Designing a minibinder against a DUF4326 domain

Target, a DUF4326 domain-containing protein: MPERIQRRRTKGWRMPEGAIYVGRPTKWGNPYALDIYRTDYPEYADQPGEWRRMATSDFHGLVTGRWDRFDDIPDYPRDAITELRGHDLVCWCPLDQPCHADVLLELANA

Starting binder, 63 residues: MPRALLRLRRMANYLSDKYGFTDAEARELMAFAYELYRTPGLGGNEALRRLHARAMRIVARSR

This is the structural model for those sequences.
């Protein structure tokens, strides 16, 4: 089963063969940047995962079409998500935190 | 879209996903978010508190 892998800055860390980096600025990056939620919801400053959960929820709505009735949704290559099937996905998010890569894994390998 | 409305919409979506709302429940909460936005004189933080309270009532009705 393909997995999410945390990208690290440590010396010697390398992208595993066959894995795909899905963070910004690639086309797979979550257009719902964390800074938006830090700015708009400062009351969650002592709950460090909730801003990530919000961004992940918005991403889920984006790629599943929940937001299609609104006229202000970001572009995203939803039809191309199948290209990720069978690949481990790499992003910076800690593995114990919500991440848009979890949504991509679920959709690509469904 | 106005930032105040966007804040309420995002919270409604977040709460709907967090508590596993049906489409009907999510639509109810989203409609209330728009009602709060249109309420004259209502501060943004108070609007978010009321939205959260409505979500809790929806949870209590069928959980």
């Amino acid at each position: 089963m393909p997995e999410r892998i945390q990208r690290r800055r440590t010396k010697g860390w390398r992208m595993p063969e066959g894995a795909i980096y899905v963070g910004r600025p690639t086309k797979w990056g979550n257009p719902y940047a964390l800074d938006i939620y830090r700015t708009d919801y400062p009351e969650y400053a002592d709950q460090p995962g909730e801003w990530r959960r919000m961004a992940t929820s918005d991403f889920h709505g984006l790629v599943t079409g929940r937001w299609d009735r609104f006229d202000d949704i970001p572009d995203y290559p939803r039809d191309a998500i199948t290209e990720l099937r069978g690949h481990d996905l790499v992003c910076w998010c800690p593995l114990d935190q919500p991440c848009h890569a979890d949504v991509l894994l679920e959709l690509a390998n469904a | 879209m106005p930032r105040a409305l966007l804040r309420l919409r995002r919270m409604a979506n977040y709460l709907s996903d967090k508590y596993g709302f049906t489409d009907a429940e999510a639509r109810e909460l989203m409609a209330f978010a728009y009602e709060l936005y249109r309420t004259p004189g209502l501060g943004g933080n108070e609007a978010l508190r009321r939205l959260h309270a409505r979500a809790m009532r929806i949870v209590a009705r069928s959980r």

The site combined a helical stretch of the target, from Glu50 to Gly61, with loops on either side. One side offered Asp40, Tyr41, Glu43 and Tyr44, and the other Arg66, Trp67, Phe70 and Asp72. The starting binder met this largely acidic and aromatic surface with the first of its three helices, using Arg3, Arg7, Arg9, Arg10, Met11, Asn13, Tyr14 and Asp17. All structures and changes in binding described here were computed, and none was measured. Each variant was made from, and compared with, the best design up to that point, called the incumbent.

1. R27L replaced an arginine in the binder's second helix that had no steady contact with the target. Predicted affinity was essentially unchanged, and the starting design remained the incumbent. The leucine made no lasting contact either, which probably explains why the charge could be removed at no cost.

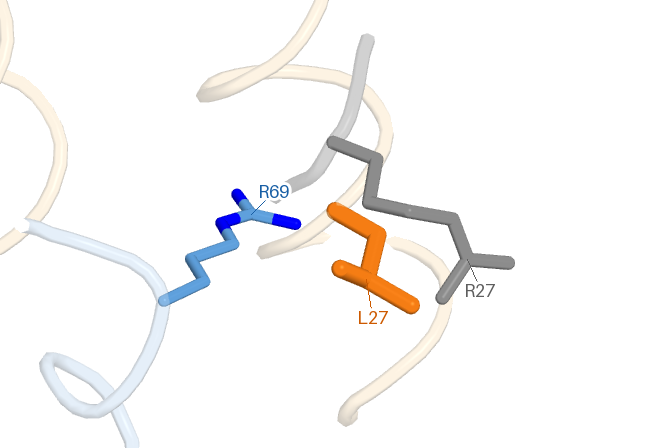
R27L near target Arg69, with the old side chain in gray, the new one in orange and target residues in blue. Throughout, dashed lines are the polar contacts of just the one model drawn; only those that persist from model to model count as bonds in the text.

2. R7W changed a first-helix arginine that lay against target Asp40, hydrogen-bonded to its backbone and formed a salt bridge with Glu43. Predicted binding stayed about level, so the mutation was not kept. Tryptophan rested on Asp40 and Tyr41 and preserved the hydrogen bond from the binder's backbone to Tyr41. Its broad ring may have made up for the lost polar contacts.

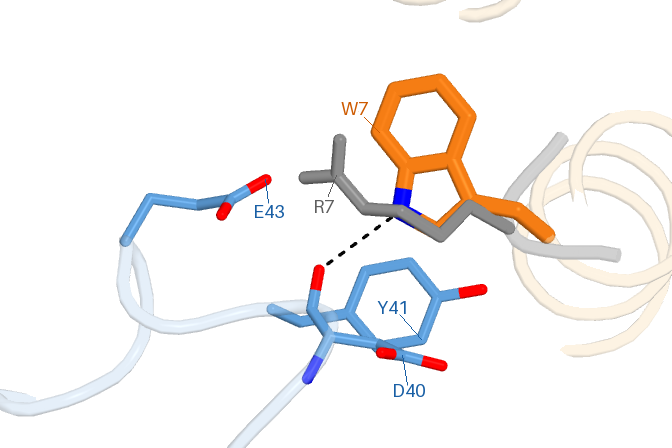
R7W with target Asp40, Tyr41 and Glu43.

3. R3K shortened the basic side chain that formed a salt bridge with target Asp40 from the start of the first helix. There was no real change in predicted affinity, and the incumbent stayed. Lysine only grazed Asp40, suggesting that this bridge contributed little.

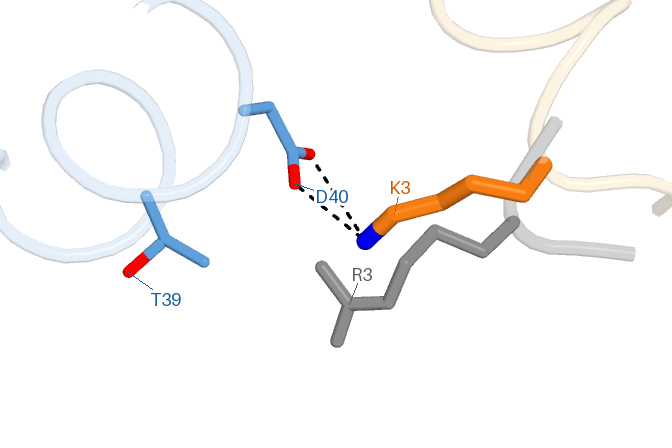
R3K with target Thr39 and Asp40.

4. M1F + R9K + Y14I altered three binder residues. Met1 had brushed target Asp72, while Arg9 had lain against Phe70 and paired with Asp72. Tyr14 had hydrogen-bonded to Glu50 and rested on Arg53 and Met54. Predicted binding was weaker, and the variant was dropped. It could not be placed reliably on the target, and the loss could not be assigned to any one mutation from this result.

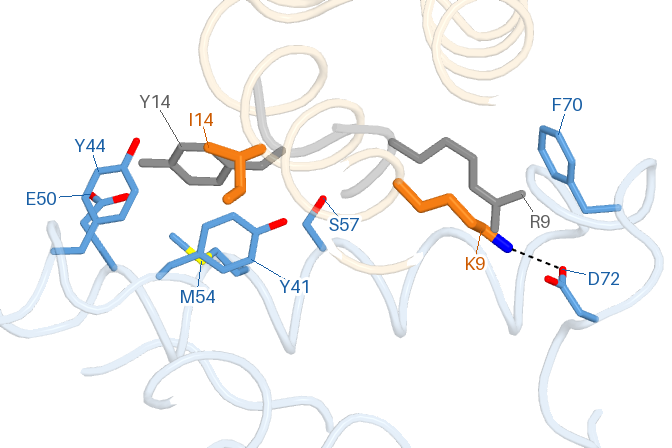
Y14I and R9K amid target residues including Glu50, Met54, Phe70 and Asp72.

5. Y14E put an acid in place of the binder tyrosine that met Glu50, Arg53 and Met54 on the target's helix. Predicted affinity was lower, so Tyr14 stayed. No dependable arrangement of the complex emerged. Glutamate would lack the ring that covered Met54 and would bring a negative charge toward Glu50, either of which could account for the loss.

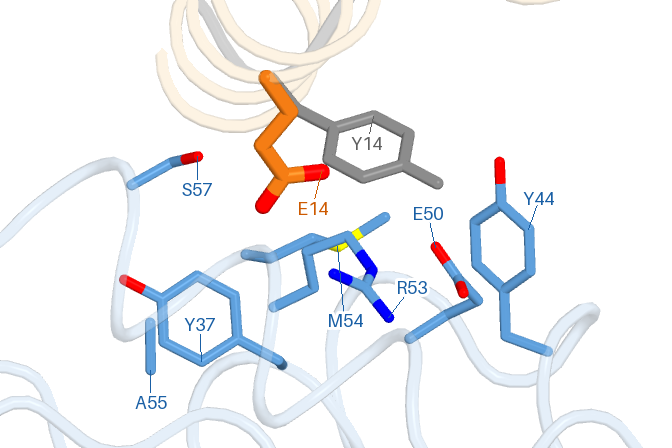
Y14E laid onto the earlier design's pose, with target residues including Glu50, Arg53 and Met54.

6. A24E added a charge at a second-helix position with no stable target contact. The variant matched the incumbent in predicted binding and was set aside. Glu24 also found no partner, so it presumably faced solvent.

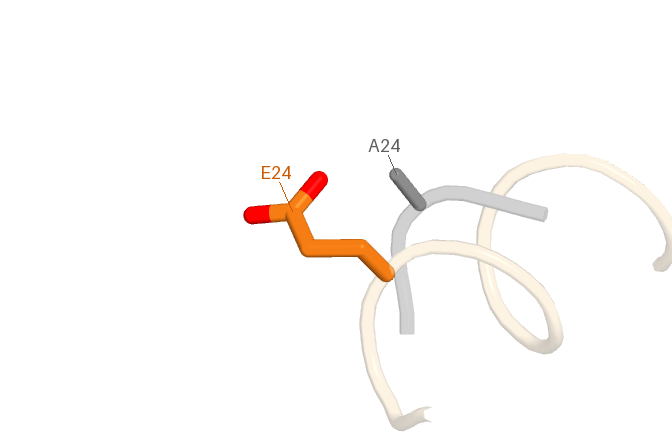
A24E, with no target residue close enough to be drawn.

7. R3F + R10H + Y14F removed two of the binder's arginines and a hydroxyl group. Arg3 had paired with target Asp40, and Arg10 had bridged Asp40 and Asp58 while lying against Tyr41. Tyr14 had hydrogen-bonded to Glu50. The combination gave weaker predicted binding and was discarded. Its placement was uncertain. Stripping several partners from the target's acids was a plausible cause, though the three effects could not be separated.

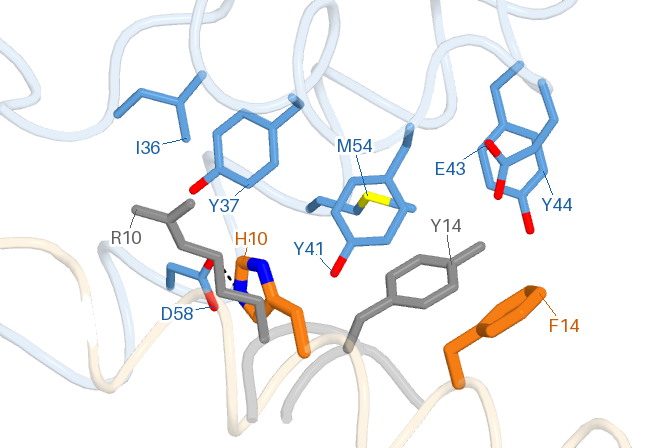
R10H and Y14F amid target residues including Tyr37, Tyr41, Met54 and Asp58.

8. R7Y returned to the binder arginine that touched target Asp40, Tyr41 and Glu43. Predicted affinity came out lower, and Arg7 was retained. There was no trustworthy model of the complex to show why tyrosine failed where tryptophan had been tolerated. Aromatic character alone evidently did not suffice.

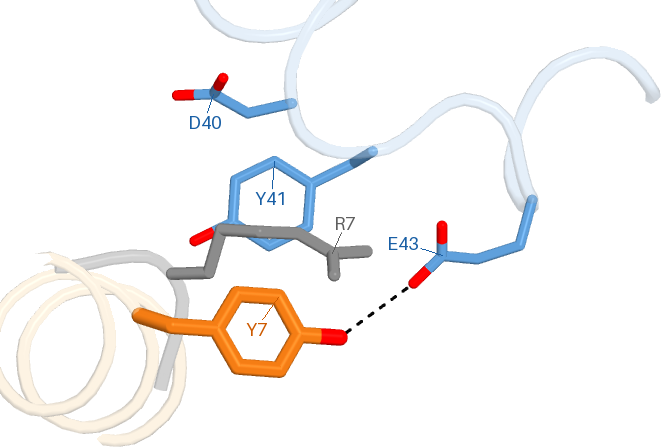
R7Y with target Asp40, Tyr41 and Glu43.

9. D17E lengthened a first-helix acid that lay against target Ser57, hydrogen-bonded to it and formed a salt bridge with Arg66. Predicted binding was much the same, and the mutation was not adopted. Glutamate kept the bridge and still touched Ser57, but now reached His60 and hydrogen-bonded there instead. This looked like an even exchange.

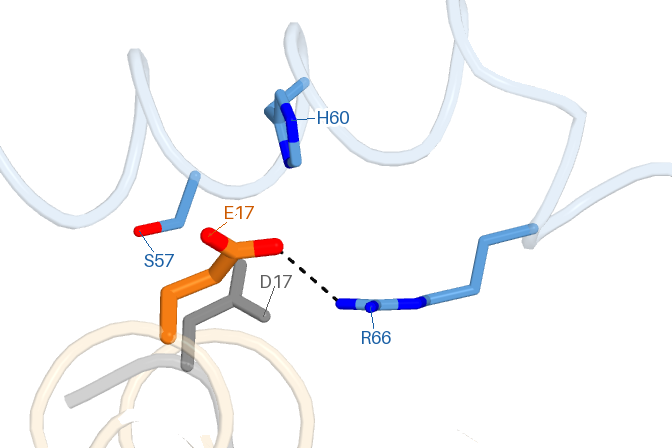
D17E with target Ser57, His60 and Arg66.

10. Y14I, this time alone, replaced the binder's ring over target Arg53 and Met54 and its hydrogen bond to Glu50. The result was lower predicted affinity, and the incumbent held. The binder again lacked a reliable placement. This mutation could therefore have been enough to explain variant 4. With both an acid and a branched hydrocarbon failing, the position seemed to need tyrosine's flat ring, its hydroxyl or both.

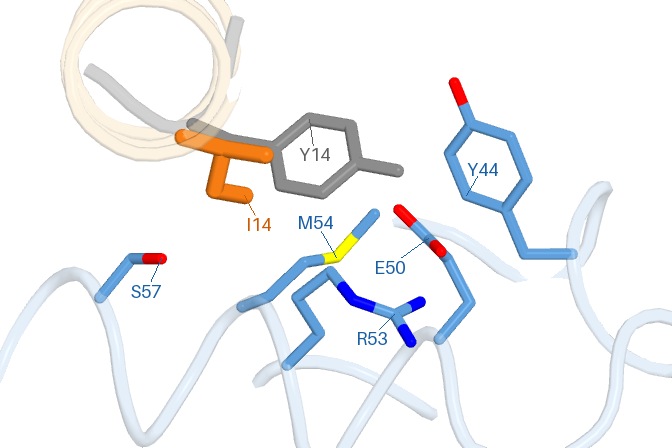
Y14I with target Tyr44, Glu50, Arg53, Met54 and Ser57.

11. H52K changed a histidine in the binder's third helix that made no steady contact with the target. Predicted binding was stronger, and this variant became the incumbent. Lys52 formed a salt bridge with target Glu43, and binder Met11 gained contact with Met54. Lysine is longer than histidine and more reliably charged, which probably let it reach the acid from outside the main binding helix.

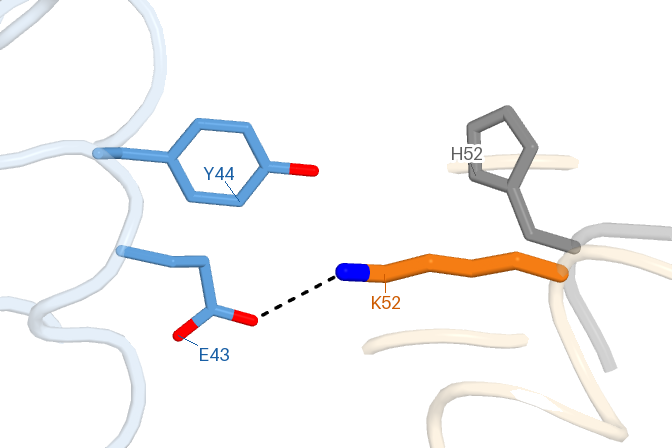
H52K with target Glu43 and Tyr44.

12. R3Q + S16P + M30R touched the binder's first two helices. Arg3 had paired with target Asp40, Ser16 had skimmed Arg66, and Met30 had rested on Trp67. Predicted affinity was lower, so none was carried forward. Gln3 still hydrogen-bonded to Asp40, but Pro16 made no steady contact and Arg30 sat close to the like-charged Arg66. Binder Asp17 lost its bridge to that arginine. Charge repulsion and a helix strained by proline were both possible causes.

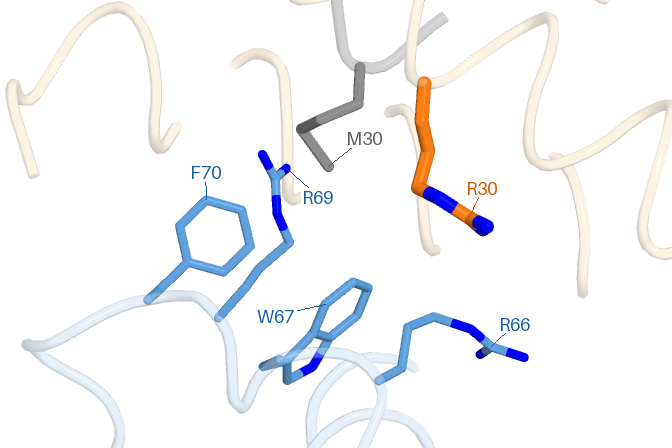
M30R with target Arg66, Trp67, Arg69 and Phe70.

13. R7E reversed the charge of the binder residue that, in this incumbent, met target Asp40 and Tyr41. Predicted binding was far weaker, and the variant was rejected. No convincing pose was found. In this background, an acid directed toward Asp40 may have been repelled.

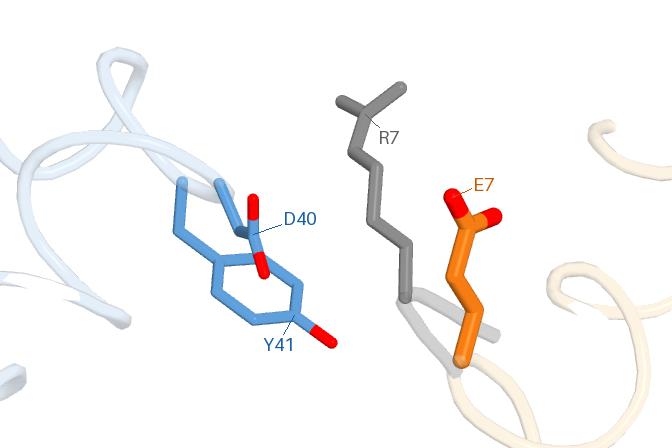
R7E with target Asp40 and Tyr41.

14. D17Q neutralized the binder acid that engaged target Ser57 and Arg66. It led to lower predicted affinity, and Asp17 stayed. Glutamine touched Ser57 and hydrogen-bonded to its backbone, but the Arg66 bridge was gone, as was the one from binder Arg10 to target Asp58. Since the similarly sized glutamate had been tolerated, the missing charge was the likelier problem.

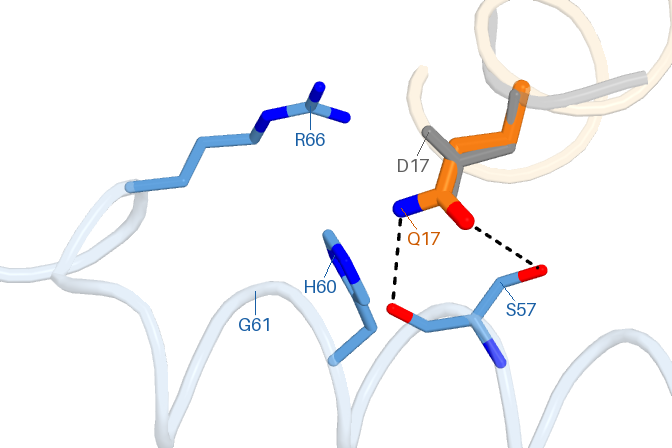
D17Q with target Ser57, His60, Gly61 and Arg66.

15. R9Y replaced a first-helix arginine whose only steady contact in the incumbent was with target Phe70. Predicted affinity was higher, and the new incumbent carried both Tyr9 and Lys52. Tyrosine lay against the same phenylalanine. The partner had not changed, but a rigid aromatic ring probably suited it better than a flexible, charged chain.

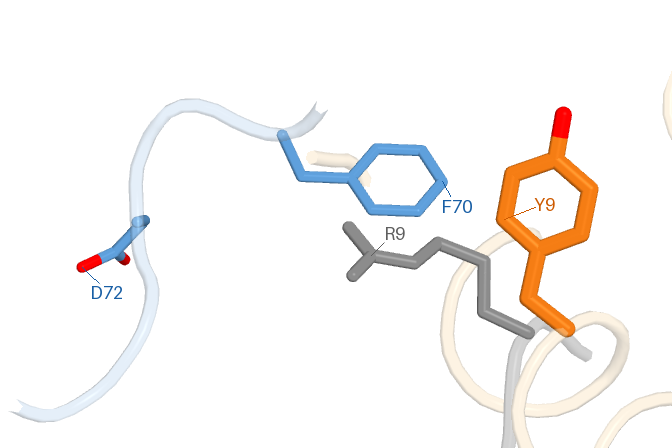
R9Y with target Phe70 and Asp72.

16. N13D charged a binder residue in the middle of the interface. Asn13 had hydrogen-bonded to target Arg66 and the backbone of Ser57 while resting on Trp67. Predicted binding became far weaker, and the mutation was dropped. Asp13 gained a salt bridge with Arg66 but lost the bond to Ser57. The binder's N-terminal end also traded Asp40 for Arg69, Phe70 and Asp72. Unlike asparagine, aspartate cannot donate a side-chain hydrogen bond, and a charge near target Asp58 may have cost more than the new bridge returned.

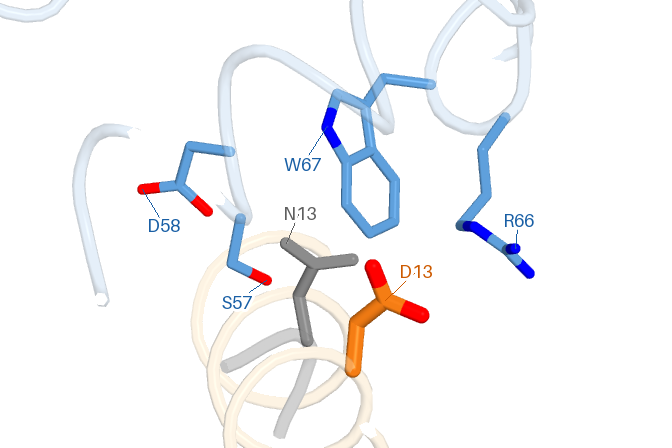
N13D with target Ser57, Asp58, Arg66 and Trp67.

17. R7E + D17E + A26D changed both the first and second helices. Binder Arg7 had engaged target Asp40 and Tyr41, Asp17 had engaged Ser57 and Arg66, and Ala26 had made no steady contact. Predicted affinity was far higher, and all three mutations entered the incumbent. Asp26 took over the salt bridge to Arg66, Glu17 hydrogen-bonded to His60, and Glu7 had no steady target contact. Binder Arg3 switched from Asp40 to Asp72, while Met1 met Arg69 and Leu5 met Phe70. A similar shift had occurred in variant 16, so it could not alone explain the gain. In earlier backgrounds R7E had been harmful and D17E neutral, and A26D was never tried alone. The mutations may have cooperated, with Glu7 favoring the shifted pose and the other two securing it.

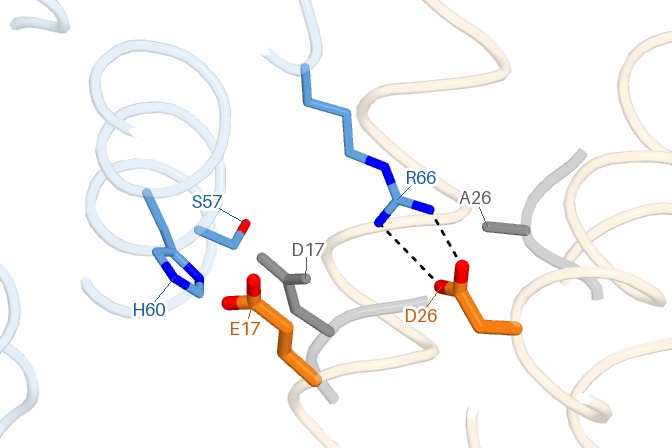
D17E and A26D with target Ser57, His60 and Arg66.

18. E7V substituted a small hydrophobic residue for the binder glutamate that had no steady target contact. The variant had far weaker predicted binding, so Glu7 was kept. Val7 settled against target Asp40 and Tyr41, binder Arg3 returned to Asp40, and the N-terminal contacts with Arg69, Phe70 and Asp72 disappeared. Glu7 thus mattered in this background, perhaps by steering the helix away from Asp40.

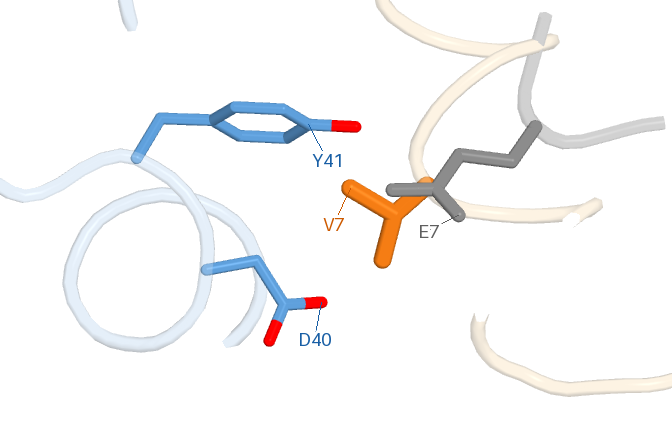
E7V with target Asp40 and Tyr41.

The best design overall was variant 17, carrying R7E + R9Y + D17E + A26D + H52K. Its predicted binding was far stronger than that of the starting design, and its interface was modelled with confidence.

Final binder: MPRALLELYRMANYLSEKYGFTDAEDRELMAFAYELYRTPGLGGNEALRRLKARAMRIVARSR

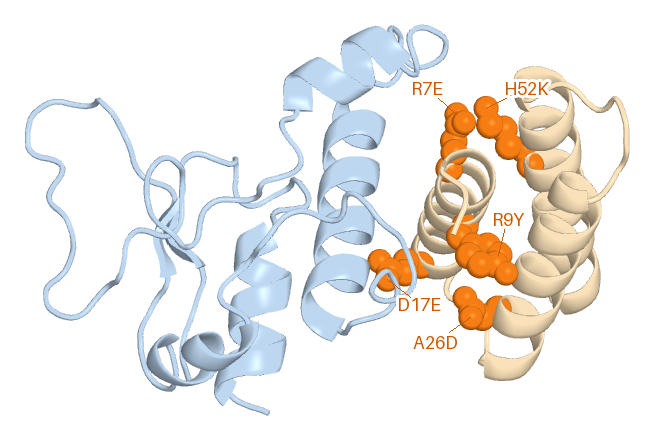
The final complex, with the target in pale blue, the binder in pale orange and the side chains that differ from the start as orange spheres.

The predictions favored a binder whose first helix carried most of the interface. They favored Tyr14 against target Glu50, Arg53 and Met54, and a neutral amide at binder position 13 between Ser57, Arg66 and Trp67. Target Phe70 was best served by an aromatic ring at position 9, with binder Leu5 and Leu6 alongside. Binder Arg10 paired with Asp58 and Met11 covered Tyr41, although neither was tested alone.

Around this core, the predictions favored complementary charges: binder Lys52 for target Glu43 and, in the final pose, Arg3 for Asp72, Lys18 for Glu50 and Asp26 for Arg66. Position 17 preferred an acid, and Glu7 was favored only in the company of the other final mutations. The changes to avoid were glutamate or isoleucine at position 14, aspartate at 13, glutamine at 17, tyrosine or valine at 7 in the backgrounds tried, and probably proline within the first helix or a positive charge beside target Arg66.